Our target is 2-amino-4-hydroxy-6-hydroxymethyldihydropteridine pyrophosphokinase, an enzyme of folate biosynthesis, here from the Desulfovibrionaceae.

Its sequence is: MTEAFICLGSNLGNPEQNLTDALERIENEEGIRIKTLSSVYFTEPQNVKEQPWFANRVACLECDEHLSATELLKILLRIEIELGRDRSGAAVRFGPRMIDLDILFFGQDVVTSELLTLPHPRMTERAFVLVPLAEIASDMALPGKKILVREALNALSYRVDGQKIWQDE

The site spans helices, strands and loops. It includes helical residues such as L77, I81 and R126, strand residues such as D100 and D102, and loop residues such as R97, E114 and H120.

The binder is a nanobody, and we start from: EVQLLESGGGLVQPGGSLRLSCAASGRGFSSYDYAWFRQAPGKERELVSEIDIVGFTLYADSVKGRFTISRDNSKNTLYLQMNSLKPEDTAVYYCNAFKSHLGDYEEYWGQGTLVTVSS

Predicted starting complex, target first:
């Protein structure tokens, strides 16, 4: 079994329901089991402040030994498409998606390819990733790095009030 | 930054075929999702088809079975094969590149190529 950590994000439609729907789809995949879930957090958008606030959650998945990081990526991309599926025959603008599913890391894999970079190159820059990740894996060492999740989080300038997160630029 | 240039539009009779191309310049063609959109006179721009970085495709119901999207990463080119064209397909067709990163979005549009389906 390989442990993979993913970040779920949504700021369109009903964001919390979108996260729930994505998790249900993930749970129904053969070879994947949800091991641990963080709480849901609500975060100020990065870089595009006109967007609604995001609902974010981190999940630890247990993946069968034969399921690769690339196969997980394909599964998550398919789920994103299925949950954003109101595109046929209607005007649809790109922008905020119904759901974003990002792999943070996959076991101890360190990968750089056209399709996938693991650990995710931006995860240590984002309080909306590290806060929920630290909730469920504070003492975990980041793959390919000599720091713990809690140490990466402590390096950020952010504020949490309940389940709301603000991050200084 | 990605720059997109559409080509292959023109005048065609109903039932005919056209192949649209979108040449991408700049870095990282393989790392973007691509889509074709169209805008008919007096209407809002609408999604025609999408292809993601791993090759999954989506089609609007109005074009399913008639249009085929594809991408050639070795030529940095996106294609739309349009068969069995109808007057309702008359529109300016736009190429679109999109990439999502943890809460950040990149999106680029081409200038469009006109397709006219008329007898």
């Amino acid at each position: 079994m390989t442990e993979a950590f993913i970040c779920l994000g949504s700021n369109l439609g009903n964001p919390e329901q979108n996260l729930t729907d994505a998790l249900e789809r993930i749970e129904n995949e053969e070879g994947i089991r949800i091991k641990t879930l963080s709480s849901v957090y609500f975060t100020e958008p990065q870089n595009v402040k006109e967007q609604p606030w995001f609902a974010n959650r981190v999940a630890c998945l247990e993946c069968d030994e034969h399921l690769s990081a690339t196969e997980l990526l394909k599964i998550l991309l398919r789920i994103e498409i299925e949950l954003g599926r109101d595109r046929s025959g209607a005007a649809v603008r790109f922008g905020p998606r119904m759901i974003d599913l990002d792999i943070l890391f996959f076991g101890q894999d360190v990968v750089t390819s056209e399709l996938l970079t693991l650990p995710h190159p931006r995860m240590t820059e984002r309080a909306f990733v590290l806060v929920p990740l630290a909730e469920i894996a504070s003492d975990m060492a980041l793959p390919g790095k000599k720091i713990l999740v809690r140490e990466a989080l402590n390096a950020l300038s952010y504020r949490v009030d309940g389940q709301k997160i603000w991050q200084d630029e | 930054e990605v720059q997109l240039l559409e080509s292959g539009g023109g005048l065609v009779q109903p039932g005919g075929s056209l192949r649209l191309s979108c040449a991408a310049s700049g870095r990282g063609f393989s790392s973007y999702d691509y889509a074709w959109f169209r805008q008919a006179p007096g209407k809002e721009r609408e999604l025609v088809s999408e292809i993601d970085i791993v090759g999954f495709t989506l089609y609007a119901d109005s074009v399913k079975g008639r249009f085929t999207i594809s991408r050639d990463n070795s030529k940095n080119t996106l294609y739309l094969q349009m068969n069995s064209l109808k007057p309702e397909d008359t529109a300016v067709y736009y190429c679109n590149a999109f990439k999502s990163h943890l809460g950040d979005y990149e999106e680029y549009w081409g200038q469009g190529t006109l397709v006219t389906v008329s007898s």

Numbering runs sequentially along each chain rather than following an antibody scheme. Every structure and binding effect here is a computer prediction, not a measurement. We compare each variant with the parent sequence, meaning the best design so far.

## Variant 1: F98L

We begin in the binder's CDR3 with F98L, and predicted affinity is about unchanged. An aromatic ring gives way to a smaller, still hydrophobic side chain. Neither version can be placed reliably on the target, so we have no contacts to interpret, and the start remains the parent sequence.

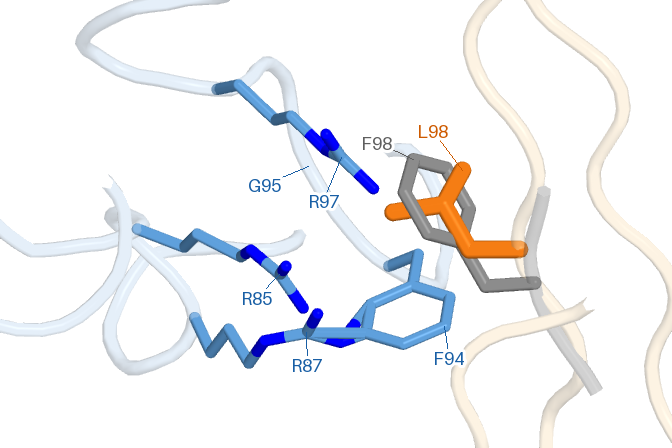
F98L is shown with the old side chain in gray, the new one in orange, and target residues, including F94 and R97, in blue. Here and below, any dashes link polar atoms that lie close in one sampled model; the discussion ignores those that don't recur across predictions.

## Variant 2: V54P

In CDR2, V54P brings a predicted loss. Both poses are uncertain, so contacts cannot tell us why. Proline restricts the backbone and removes its amide hydrogen, which may disturb the loop. Valine stays.

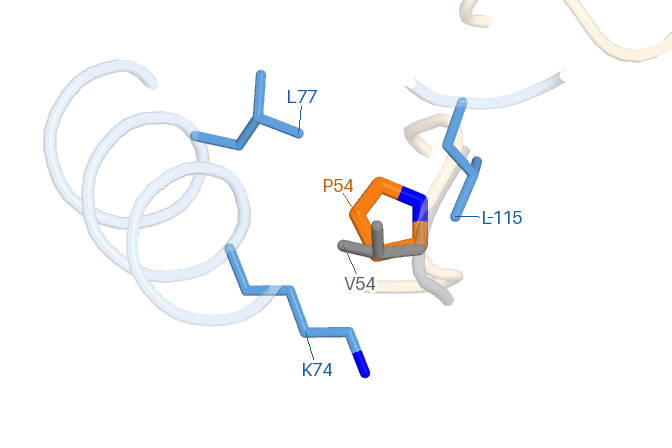
V54P is shown with target residues K74, L77 and L115.

## Variant 3: L102E

With L102E in CDR3, predicted affinity falls. Again there is no dependable pose on either side. A hydrophobic side chain becomes a charged one, which could be costly if this position has to be buried.

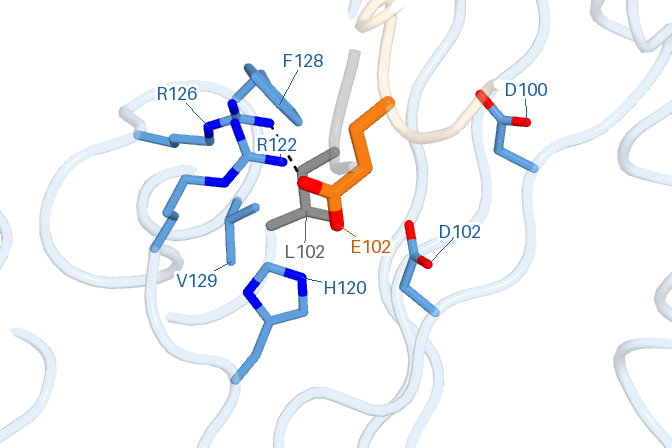
L102E is shown with target residues including D100, D102, H120 and F128.

## Variant 4: L58H

Back in CDR2, L58H leaves predicted affinity about level. Histidine puts a polar ring in place of leucine's branched hydrocarbon, but with the binder's placement unsettled, we cannot say what either touches. We keep leucine.

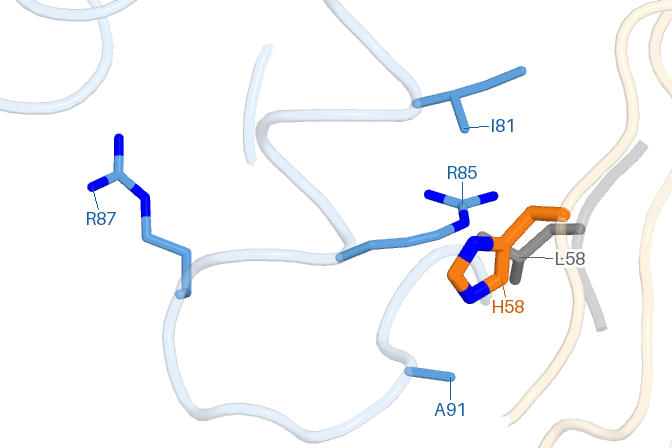
L58H is shown with target residues I81, R85, R87 and A91.

## Variant 5: L102A

The CDR3 swap L102A makes little predicted difference and is set aside. Neither pose is trustworthy. Still, alanine is tolerated where glutamate is not, suggesting that the earlier loss owes more to the added charge than to the missing leucine.

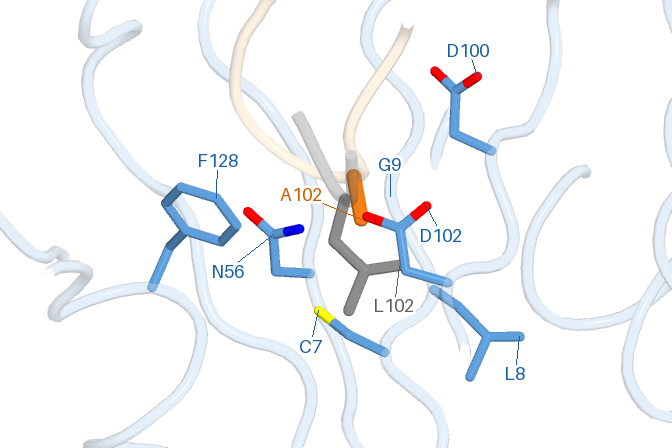
L102A is shown, the old binder laid onto the new pose, with target residues including C7, D100, D102 and F128.

## Variant 6: I53E

Next is I53E in CDR2, a predicted loss. No reliable contacts are available to explain it. One possibility is that a carboxylate, which is expensive to strip of water, suits these surroundings less well than isoleucine.

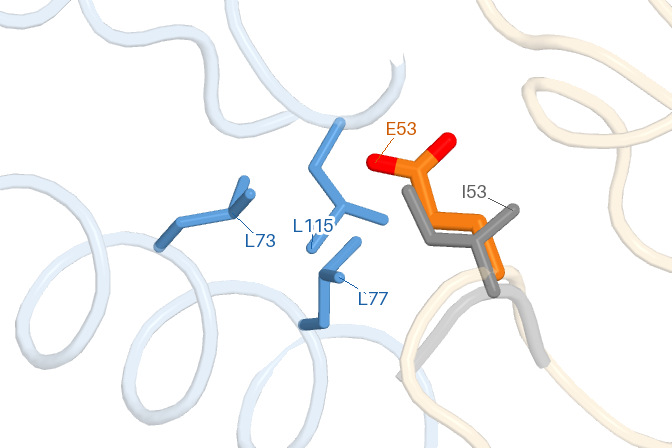
I53E is shown with target residues L73, L77 and L115.

## Variant 7: F98D

With F98D in CDR3, predicted affinity holds roughly steady. Trading a large ring for a short acid is a drastic change, yet both versions lack a settled pose, so the tie says little about this position. The parent sequence is still the start.

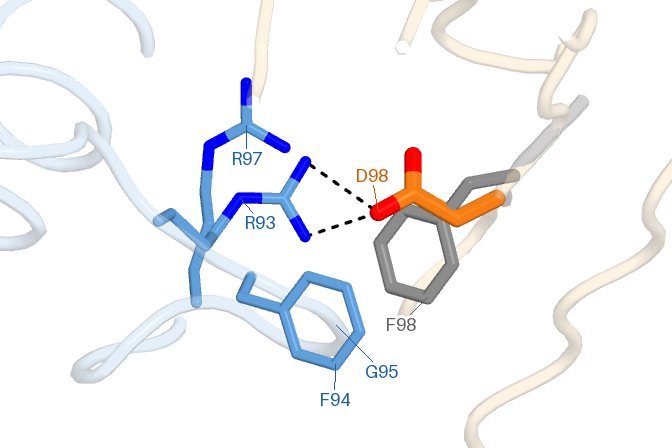
F98D is shown with target residues R93, F94, G95 and R97.

## Variant 8: E50M

Now take E50M in CDR2: predicted affinity rises. The binder goes from an uncertain placement to a defined one, with M50 resting against the target's I81. A flexible, nonpolar methionine plausibly suits that hydrophobic helix residue better than a charged glutamate does. This variant becomes the parent sequence.

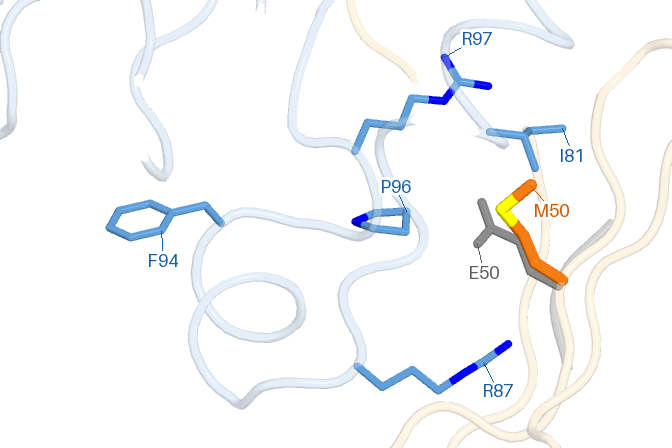
E50M is shown with target residues including I81, F94 and R97.

## Variant 9: F98G

F98G, in CDR3, gives a predicted loss. In the parent sequence, F98 lies against the target's R97; with glycine, the pose becomes uncertain again. Losing the side chain and loosening the backbone may both contribute. The neutral leucine and aspartate swaps differ in having had no settled pose to lose.

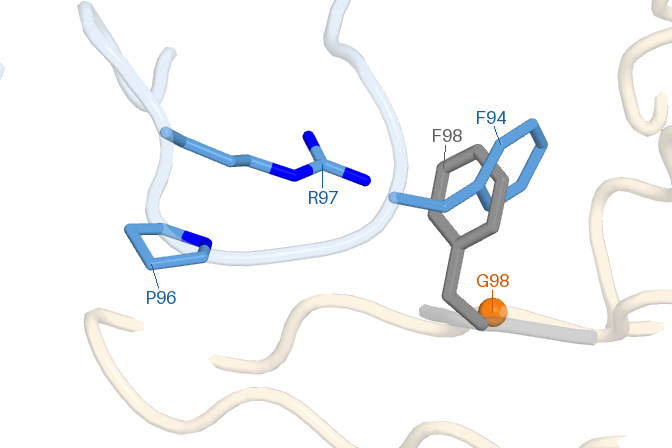
F98G is shown with target residues F94, P96 and R97.

## Variant 10: D52N

In CDR2, D52N produces a large predicted gain. Aspartate only grazes the target's L77 and I81, whereas asparagine hydrogen-bonds to the backbone of L77 and sits against I81. The binder's V54 also gains contact with target L115.

The two side chains are nearly the same size, but the amide can donate a hydrogen bond to a backbone carbonyl, which the carboxylate cannot. That, with the removal of a charge beside hydrophobic residues, likely explains the effect. We carry N52 forward with M50.

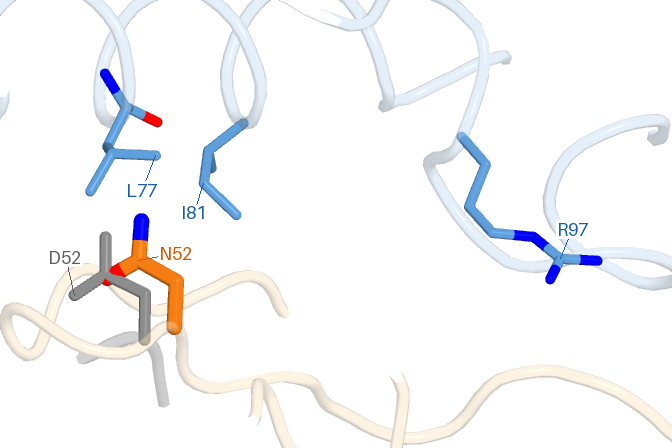
D52N is shown with target residues L77, I81 and R97.

## Variant 11: Y105D

After Y105D in CDR3, predicted affinity is about the same. Tyrosine has no persistent target contact at this stage, while aspartate comes near the target's D100. We might expect those like charges to repel, but no clear penalty appears. Tyrosine stays.

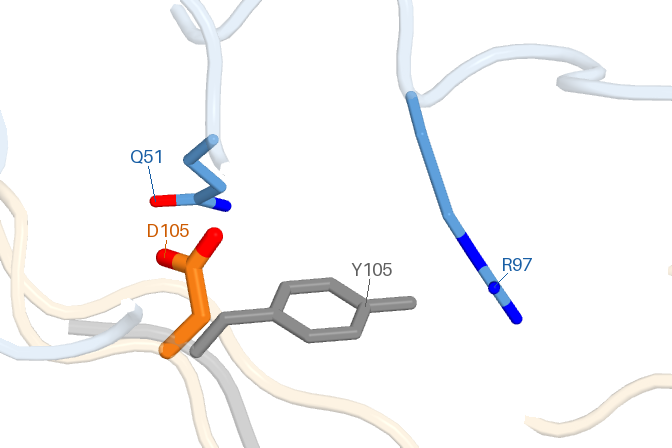
Y105D is shown with target residues Q51 and R97.

## Variant 12: H101S

H101S, also in CDR3, yields a predicted gain. Histidine makes no lasting contact, but serine hydrogen-bonds to the target's D102 and H120. Its neighbors adjust too: the backbone of binder L102 gains a hydrogen bond to target D102, and binder D104 takes over from L102 in packing against target R122.

The small hydroxyl side chain probably fits where the ring cannot, letting the loop settle against these polar groups. S101 joins the parent sequence.

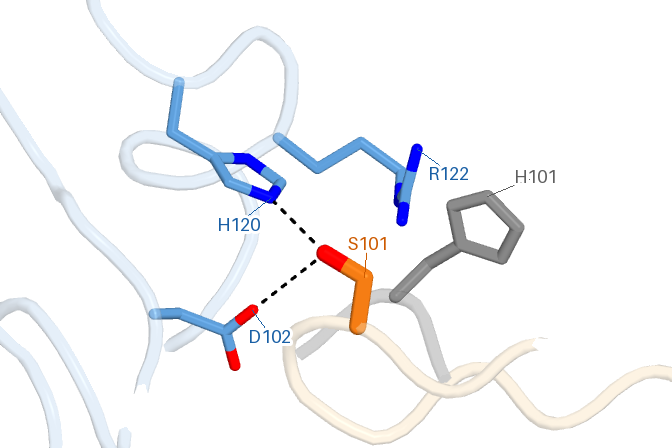
H101S is shown with target residues D102, H120 and R122.

## Variant 13: L58I

When we make L58I in CDR2, predicted affinity falls. Leucine lies against the target's G84 and R85; isoleucine keeps R85 but touches I81 instead of G84. The salt bridge from binder D33 to target R97 also disappears. Branching closer to the backbone may fit this end of the helix less well, so leucine remains.

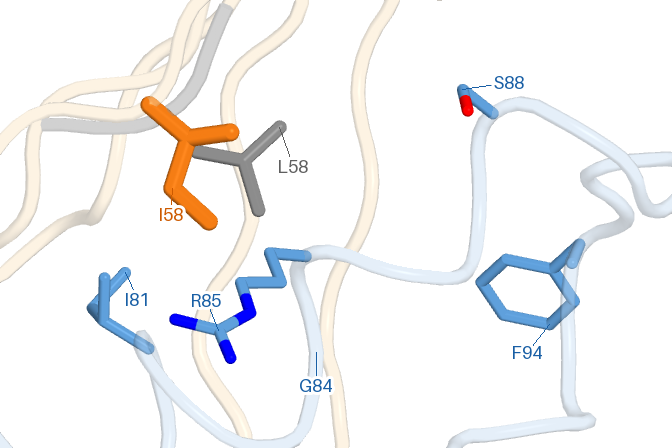
L58I is shown with target residues including I81, G84 and R85.

## Variant 14: S31H

Over in CDR1, S31H hardly moves predicted affinity. Serine just brushes the target's E114, while histidine hydrogen-bonds to that residue's backbone. Meanwhile, binder D33 loses its salt bridge to target R97. The two changes may offset each other, and we keep serine.

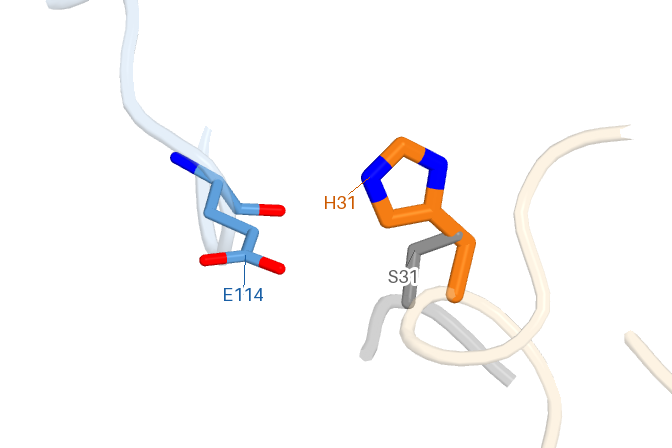
S31H is shown with target residue E114.

## Variant 15: N52D

N52D puts aspartate back into CDR2, and the result is a predicted loss. The hydrogen bond to the target's L77 backbone goes, leaving only glancing contact with L77 and I81, and binder L58 comes away from target G84. This supports our reading that position 52 favors a neutral donor. Asparagine is retained.

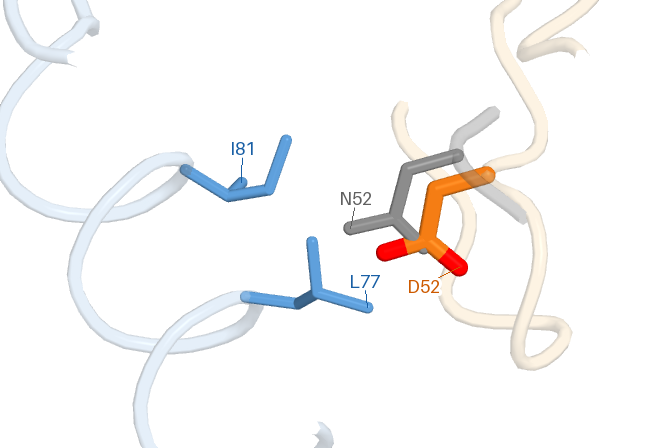
N52D is shown with target residues L77 and I81.

## Variant 16: I53T

For I53T in CDR2, the prediction is roughly a tie. Isoleucine nestles against the target's L77 and L115, which the smaller threonine scarcely reaches. The backbone of binder G103 gains a hydrogen bond to target N47, while binder D33 loses its bridge to target R97. The new bond may compensate, and an uncharged threonine may be easier to accommodate than the earlier glutamate. Isoleucine stays.

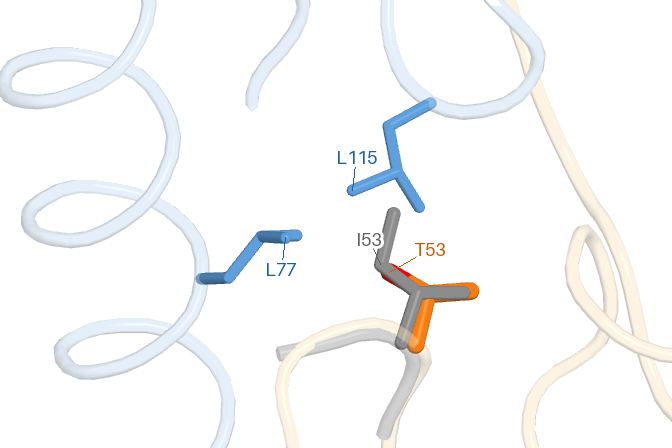
I53T is shown with target residues L77 and L115.

## Variant 17: F98Y

F98Y in CDR3 brings no clear predicted gain or loss. By now phenylalanine only skims the target's R97, and tyrosine makes fuller contact with it. However, binder F56 loses its packing with target I81, as does binder L58 with target G84. The trade appears to even out, so we keep F98.

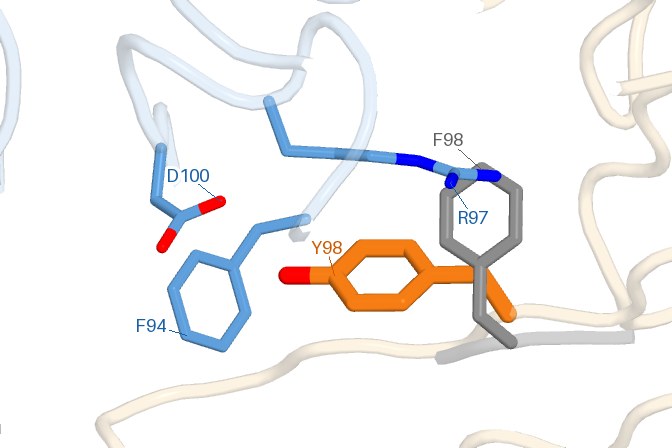
F98Y is shown with target residues F94, R97 and D100.

## Variant 18: S30N

With S30N in CDR1, predicted affinity stays about where it is. Both side chains hydrogen-bond to the target's E114, and asparagine adds some packing against it. Either donor seems to serve, and the parent sequence is unchanged.

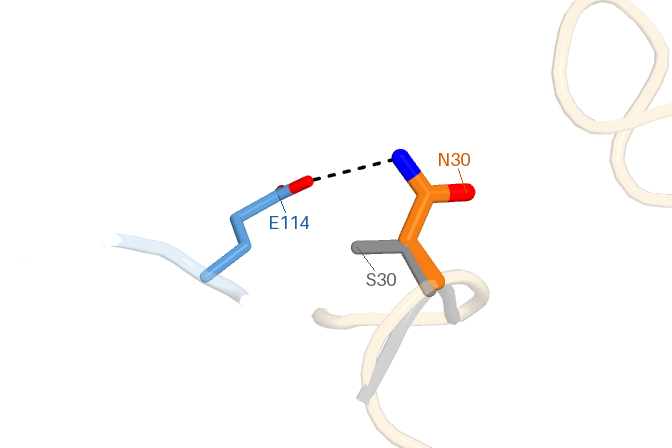
S30N is shown with target residue E114.

## What this target wants

The best design overall carries E50M, D52N and H101S, with a confidently modelled interface and a large predicted gain over the start.

Its sequence is: EVQLLESGGGLVQPGGSLRLSCAASGRGFSSYDYAWFRQAPGKERELVSMINIVGFTLYADSVKGRFTISRDNSKNTLYLQMNSLKPEDTAVYYCNAFKSSLGDYEEYWGQGTLVTVSS

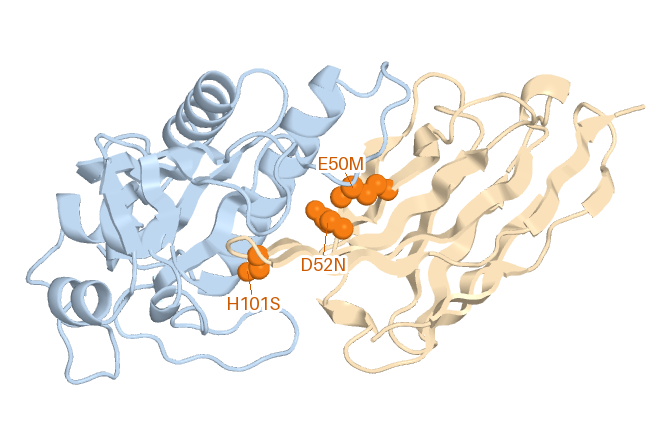
The whole final complex is shown with the target in pale blue, the binder in pale orange, and the side chains changed by E50M, D52N and H101S as orange spheres.

Along the target helix bearing L77 and I81, the predictions favor an uncharged, largely hydrophobic CDR2. That means a nonpolar side chain at binder position 50 and a neutral hydrogen-bond donor at 52. Around them, I53, V54, F56 and L58 cover target residues from K74 to R85, along with L115, and leucine is preferred to isoleucine at 58.

In CDR3, they favor a small polar side chain at 101 to meet the target's D102 and H120. In the final model, binder S100 hydrogen-bonds to target D100, and binder L102 sits in a mostly hydrophobic pocket that includes target C7, L104, M123, F128 and V129. Acidic residues appear where arginines can answer them: binder D104 pairs with target R122 and R126, and CDR1's D33 with target R97, though no swap tests these acids directly.

The predictions argue against acids at binder positions 50, 52, 53 and 102, proline at 54 and glycine at 98. Positions 30, 31 and 105 tolerate the swaps tried, and an extra contact at one spot need not raise predicted affinity, especially when another is lost elsewhere.